Tuning a minibinder against an HsdR N-terminal domain protein

The target is a type I restriction enzyme HsdR N-terminal domain-containing protein from a Parachlamydiaceae bacterium: MSLYCPIRNKSVANLPEERVRVHFLNYLITEKGFPKASFVLEQQLSQMPHLNLQEQKIPNRRADIICFGKNIHPEHEFFPLLLIECKAVKLTKRTMNQLMGYNHFLQAYFIAAVNDHEVQFAWFDEVSQQHQFAKEIPAYSALRGAVVSLSVPVPVPDS

The starting binder has 72 residues: SKENAKELVKELIKKAVENDQPMQYILVLYSLLKAVETGTPAEIRKALEESEEIQDELSKEEIEELIEKLDQ

In silico complex, binder last:
């Protein structure tokens, strides 16, 4: 059984973690309205346009899936909206803790871990000063809207 | 020259962003810009001819044009 990656636009190895990744990407695109063009796969932090990491010790591990938002951040044209880690195994508390640690460097607004059975979705809530958790990822428009409403300056009249 | 190749990569990035091209392609272009800025012409040519990321995201025509600019 061949496995087609919608982001790479090619067949990929039919391995357990790749199946989770491809299935979840298709789900986000078709059911949650995520733009196909917004996704980036298996990229290193050094390749991120919103980071200046020349003087920092950073994790060497690649980010599995990132969805970028255009114009969601006041200082960067492209900024990570959602970081996703795909697993072929059970999701544990350690899984999310490691993802939060990685996100300290990436600075995505939202994070998620996913396997064949469940999603663990999280974000840092500025009001409570704690991470909040949910079992489903909201639609793309909702995630973008939440970030834009927080980051958008008071409108200035055209003149 | 490296300057000619650099200018072409910058133009490709500008067009990619203006036309809402895939972010995967845009990130490869940013990585290529860094390679052009920091590498020797020989290293840049090798990357253009052999890098899977570049070959996967850039067309043959784009790669050939970059090599041409590099050689000018």
């Amino acid at each position: 059984m061949s496995l087609y990656c919608p982001i790479r636009n090619k067949s990929v190895a039919n391995l357990p973690e790749e199946r989770v990744r491809v299935h979840f990407l298709n789900y986000l695109i078709t059911e949650k309205g995520f733009p196909k063009a917004s996704f980036v796969l298996e990229q290193q932090l050094s390749q991120m346009p919103h980071l200046n990491l020349q003087e920092q010790k950073i994790p060497n591990r690649r980010a599995d899936i990132i969805c970028f938002g255009k114009n969601i951040h006041p200082e960067h044209e492209f900024f990570p909206l959602l970081l996703i880690e795909c697993k072929a195994v059970k999701l544990t508390k350690r899984t999310m803790n490691q993802l939060m640690g990685y996100n300290h460097f990436l600075q995505a607004y939202f994070i998620a871990a996913v396997n064949d059975h469940e999603v663990q979705f999280a974000w840092f809530d500025e009001v409570s000063q704690q991470h909040q958790f949910a079992k489903e990822i909201p639609a793309y428009s909702a995630l973008r809207g939440a970030v834009v409403s927080l980051s958008v300056p008071v409108p200035v009249p055209d003149s | 020259s490296k300057e000619n190749a650099k200018e072409l990569v910058k133009e490709l990035i500008k067009k990619a962003v203006e036309n809402d091209q895939p972010m995967q392609y845009i990130l490869v272009l940013y990585s290529l810009l860094k390679a052009v800025e920091t590498g020797t012409p020989a290293e840049i040519r090798k990357a253009l001819e052999e890098s899977e990321e570049i070959q996967d995201e850039l067309s043959k025509e784009e790669i050939e044009e970059l090599i041409e600019k590099l050689d000018q």

The target's site combines strand residues V40, Q43, F68 and F78, helical residues A37, S38, S46 and Q47, and loop residue P49, with charged R8, K10, R62 and K70 nearby. The binder meets it mainly through helix 2, helped by helices 1 and 4. Every structure and outcome here is a prediction, with no affinity measurement behind it.

Each candidate is compared with the reference, the best design so far, and its mutations are dropped unless it takes over that role. Mutated positions always belong to the binder, and the residues they contact to the target.

The first candidate changes I to W at position 26 and L to Y at 27, in helix 2. I26 grazes F78, while L27 rests against V40, Q43 and P49. It ranks lower, with no reliable binding geometry. The aromatic rings may be too bulky here.

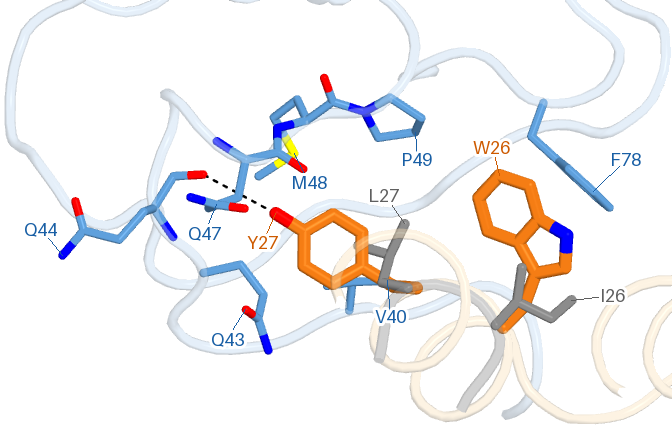
Positions 26 (I to W) and 27 (L to Y) near target V40, Q43 and F78, with old side chains gray, new ones orange and target residues blue. Dashes in these pictures mark polar contacts in a single prediction; the text counts only contacts that most of the models share.

Next come V to L at position 17, D to Q at 20 and Q to L at 24. V17 touches F78 and hydrogen-bonds through its backbone to K70, D20 forms a salt bridge with K70, and Q24 touches V40 and hydrogen-bonds to the L41 backbone. The candidate is far inferior by the score and cannot be placed confidently. Losing the charge opposite K70 is one possible cause.

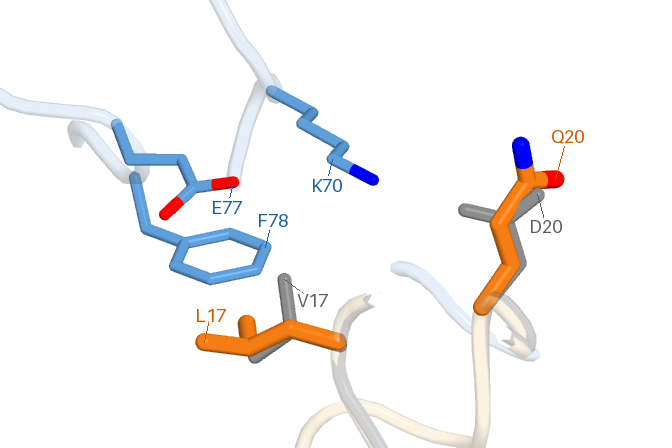
V to L at 17 and D to Q at 20, overlaid on the earlier pose, near target K70 and F78.

Another candidate changes L to V at position 27, over V40, Q43 and P49, and A to L at 35, which has no lasting target contact. It ranks far higher and becomes the reference. V27 keeps leucine's partners and adds F68, while L35 stays off the interface. The shorter side chain may let the helix seat more snugly, though L35 could help indirectly.

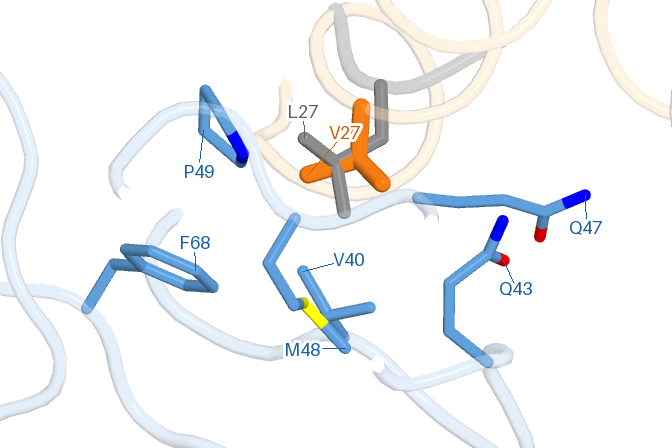
L to V at 27 among target V40, Q43, P49 and F68.

P to L at position 22, I to L at 26 and V to A at 28 alter residues that only brush A37, F78 and Q43, respectively. The result is expected to be a much weaker binder. L22 and L26 make fuller contact, but A28 loses touch and binder D56 loses its salt bridge to target K10. Removing the loop's proline may also loosen the approach to helix 2.

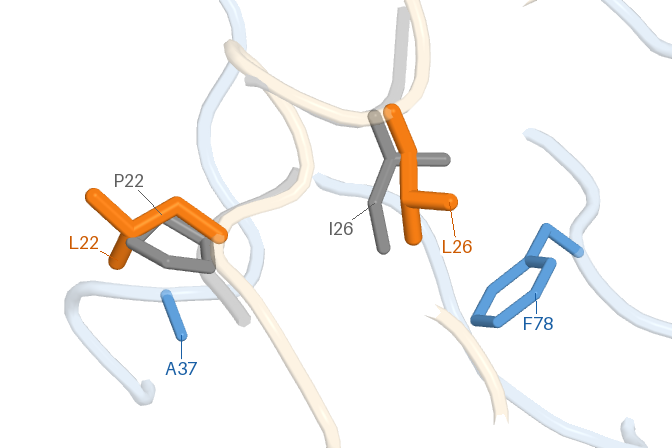
P to L at 22 and I to L at 26 beside target A37 and F78.

S31 touches and hydrogen-bonds to Q47, and D56 in helix 4 pairs with target K10. Changing S to L at position 31 and D to A at 56 is predicted to destabilize the complex greatly. L31 still touches Q47, but both polar interactions disappear. Crowding at Q47 or the lost charge could be responsible.

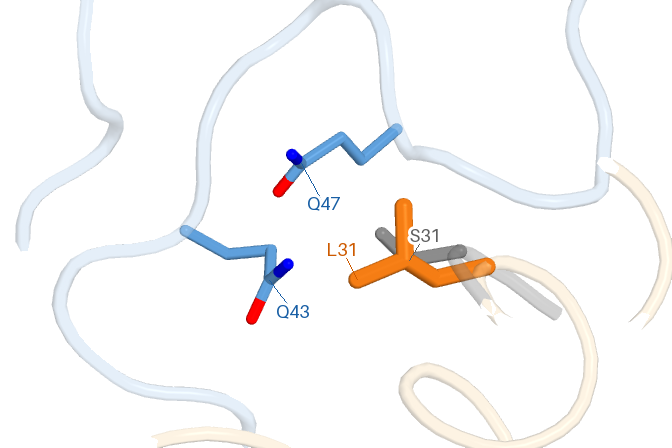
S to L at 31 near target Q43 and Q47.

The next candidate changes Q to V at position 24, E to Y at 52 and D to M at 56. Q24 contacts V40, L41 and Q43, and both acids pair with target K10. It ranks far lower, without a dependable pose. Stripping away the lysine's negative partners plausibly contributes.

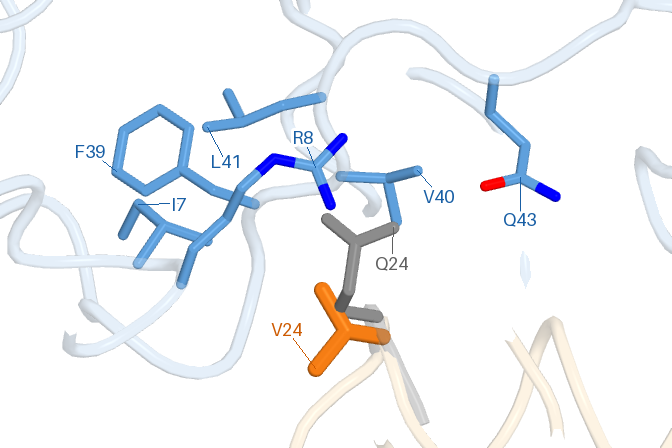
Q to V at 24 near target V40, L41 and Q43.

Then come V to T at position 17, against F78; E to D at 53, paired with R62; and K to Q at 60, off the interface. This candidate is superior by the score and replaces the reference. T17 keeps F78 and regains the starting design's backbone hydrogen bond to K70, D53 holds R62, and Q60 makes no stable contact. Threonine preserves valine's shape and aspartate preserves the charge, but the credit cannot be divided.

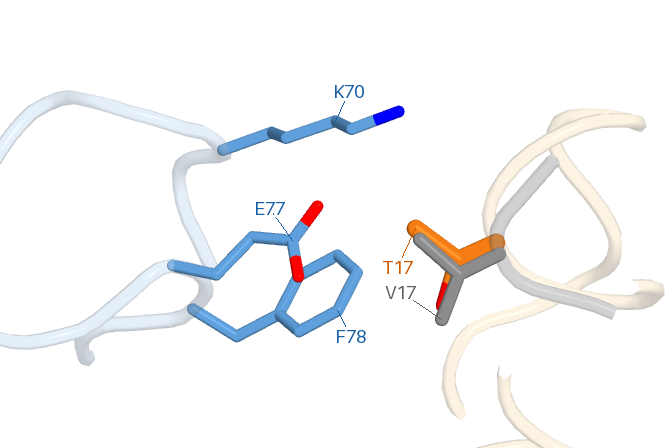
V to T at 17 beside target K70 and F78.

M23 hydrogen-bonds backbone to backbone with A37 and nestles among A37, S38, F68 and F78. It changes from M to L, alongside V to I at position 27, over V40, Q43, P49 and F68, and D to L at 56, now only skimming target R8 and K10. A much weaker binder is predicted. The contacts change little, with L23 trading A37 packing for V40, so they do not explain the drop.

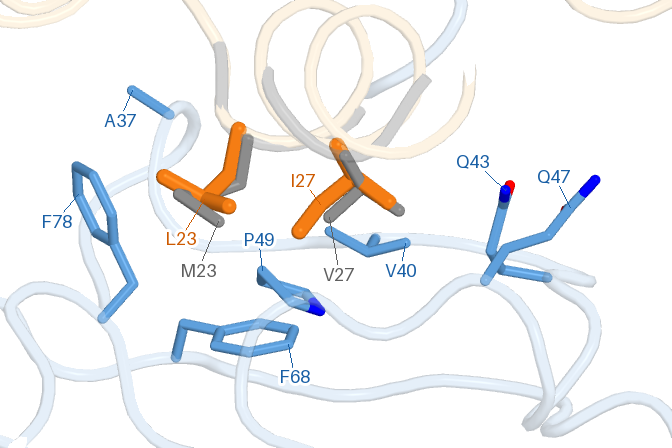
M to L at 23 and V to I at 27 near target A37, V40 and F68.

The following candidate changes K to E at binder position 10, off the interface; Q to L at 24, which contacts V40 and the L41 backbone; and S to G at 31, hydrogen-bonded to Q47. It ranks higher and is the new reference. E10 stays clear of the target, L24 lies against V40 and Q43, and G31 hardly meets Q47. Binder V27 now reaches Q47 and M48, and binder E52 pairs with target K10. Closer nonpolar packing seems to outweigh the lost hydrogen bonds, and leucine at 24 is evidently not enough to explain the second candidate's fall.

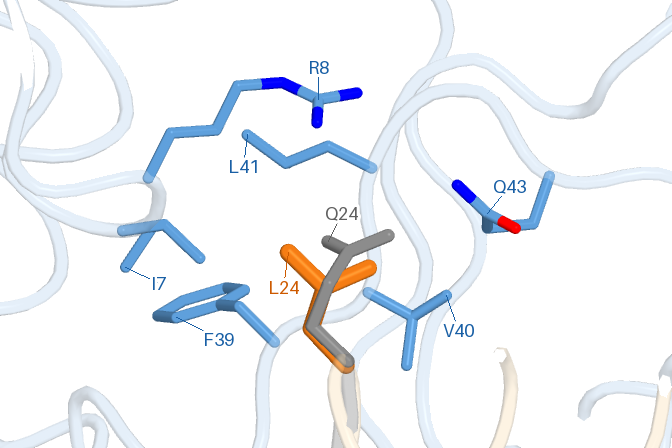
Q to L at 24 near target V40, L41 and Q43.

M to E at position 23, I to V at 26 and E to L at 52 affect contacts with the A37–F68 patch, F78 and target K10, respectively. The candidate is far inferior by the score, and its placement is uncertain. Burying a carboxylate among phenylalanines is probably costly.

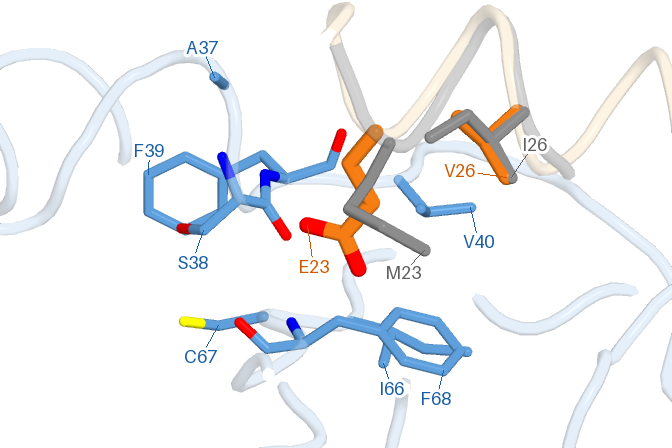
M to E at 23 and I to V at 26, overlaid on the earlier pose, with target A37, S38 and F68.

Next are V to M at position 27, V to E at 28 and G to M at 31. V27 sits among V40, Q43, Q47, M48 and F68, V28 brushes Q43 and Q47, and G31 grazes Q47. These mutations are predicted to destabilize the complex severely. M27 keeps valine's partners and M31 leans on Q47, but E28 loses contact, and salt bridges to target K10 and R8 break. The extra bulk may shift the binder.

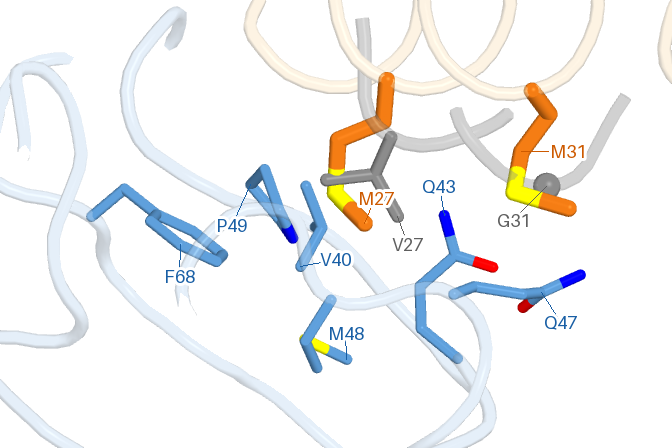
V to M at 27 and G to M at 31 near target V40, Q43 and Q47.

Y30 rests on P49, K34 touches S46, and D56 pairs with target K10. With Y to R at position 30, K to H at 34 and D to T at 56, the candidate ranks about level, and the reference stays. R30 keeps P49 and hydrogen-bonds to the Q47 and M48 backbones, while T56 hydrogen-bonds to target K10. H34 loses contact and binder I26 leaves F78, so gains and losses appear to cancel.

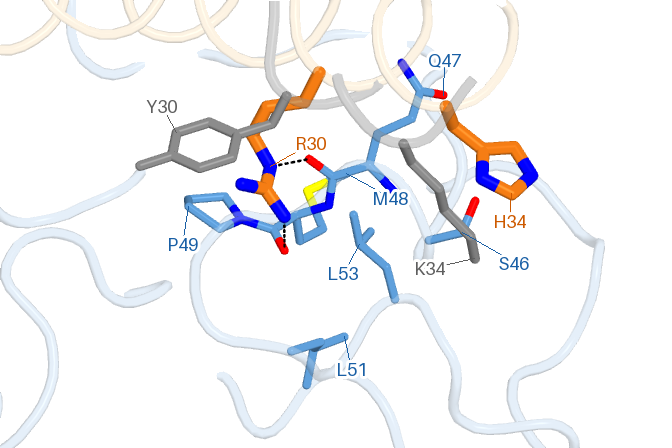
Y to R at 30 and K to H at 34 near target S46, Q47, M48 and P49.

The same neighbors of P49 and S46 change again, Y to V at position 30 and K to Y at 34. This is expected to be a weaker binder. V30 touches Q47 and P49, Y34 merely skims target L53, and binder V27 loses M48. Valine may cover this edge less well than a long side chain.

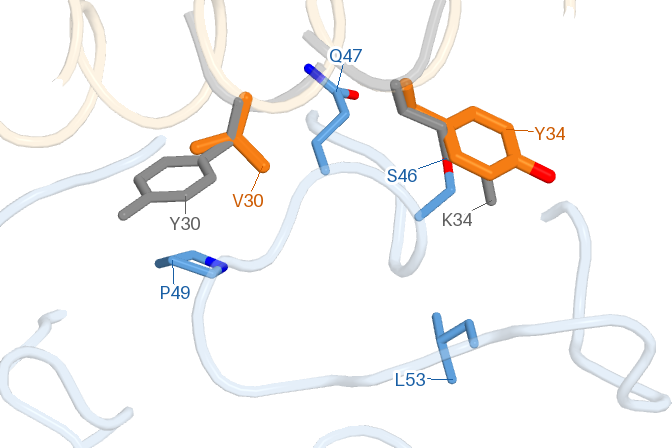
Y to V at 30 and K to Y at 34 near target S46, P49 and L53.

M to W at position 23, against S38, F68 and F78, comes with V to I at 28, lightly touching Q43 and Q47. The candidate ranks far lower and has no trustworthy pose. A rigid indole probably cannot fit where flexible methionine does.

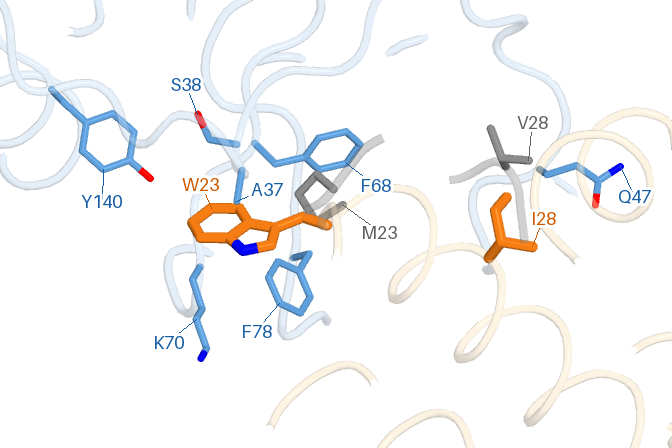
M to W at 23 and V to I at 28 near target S38, Q47, F68 and F78.

Another changes P to M at position 22, grazing A37; V to Q at 27, in the V40–F68 patch; and Y to I at 30, on P49. By the score it is far inferior. M22 gains I7, K36 and A37, and I30 keeps P49. Q27 hydrogen-bonds to the Q47 backbone but gives up V40, M48 and F68, and salt bridges to target K10 and R8 vanish. An amide seems poorly suited to this nonpolar spot.

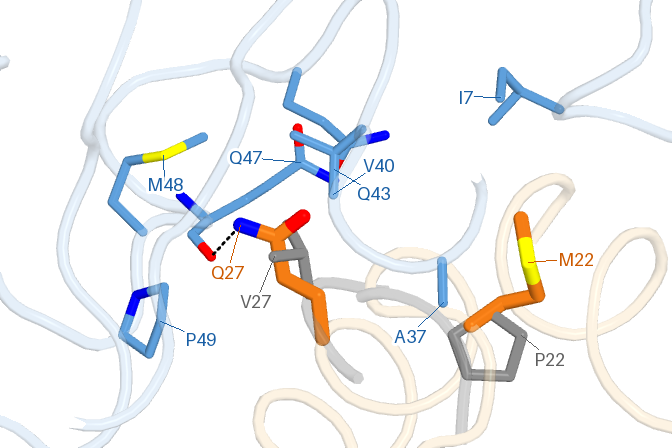
V to Q at 27 and P to M at 22 near target I7, A37, V40 and Q47.

I to Y at position 26, Y to L at 30 and E to R at 52 replace partners of F78, P49 and target K10. The prediction is a much weaker binder, with no settled orientation. Y26 may crowd F78, and R52 may repel the lysine.

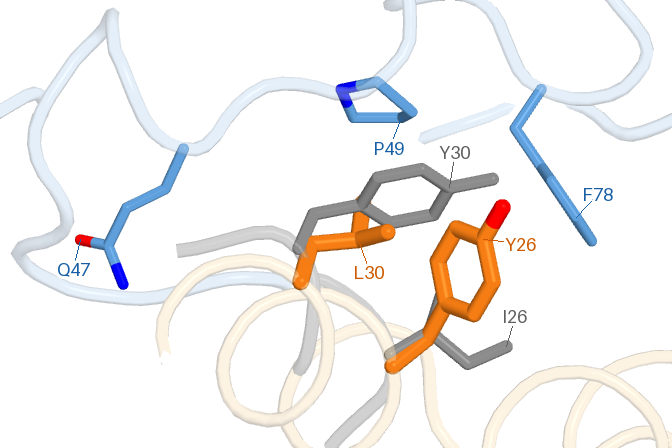
I to Y at 26 and Y to L at 30 near target F78 and P49.

P to R at position 22, L to A at 24 and I to V at 26 alter residues that brush A37, cover V40 and Q43, and touch F78, respectively. The candidate ranks lower. R22 meets A37 and V26 keeps F78, but A24 scarcely reaches F39 and V40, binder V27 loses M48, and salt bridges to target K10 and R8 are lost. Alanine likely leaves the strand undercovered.

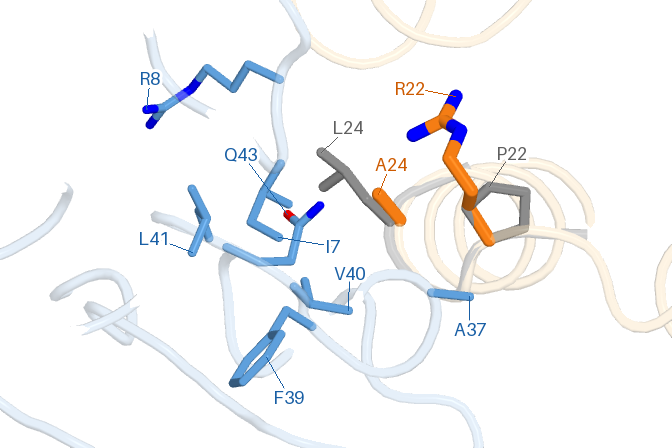
L to A at 24 and P to R at 22 near target A37, F39 and V40.

The best design is the ninth candidate, which ranks far above the start and has a confidently predicted interface. It carries E10, T17, L24, V27, G31, L35, D53 and Q60: SKENAKELVEELIKKATENDQPMLYIVVLYGLLKLVETGTPAEIRKALEESEDIQDELSQEEIEELIEKLDQ

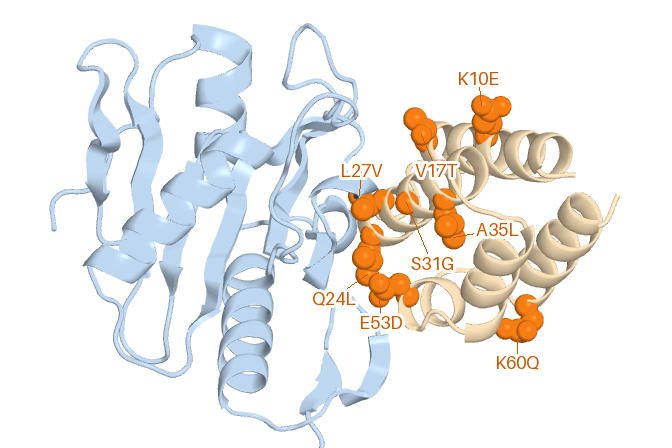
The final complex, with the target pale blue, the binder pale orange and side chains that differ from the start as orange spheres.

Because mutations came in groups, the lessons for single positions are inferences. The predictions favor a closely fitted nonpolar face on binder helix 2: flexible M23 against target F68 and F78, with its backbone bonded to A37; L24 over V40; I26 beside F78; and compact V27 between V40, M48 and F68. They also favor a small residue at 31 facing Q47, tyrosine or perhaps arginine at 30 over P49, and proline retained at 22.

Around that core, they favor binder T17 and D20 at target K70, D53 at R8 and R62, and E52 and D56 at K10, although threonine at 56 appears tolerable. They disfavor aromatic bulk at 23, 26 and 27, charged or polar groups at 23 and 27, large side chains at 31, and nonpolar or positive replacements for the acids facing target K10.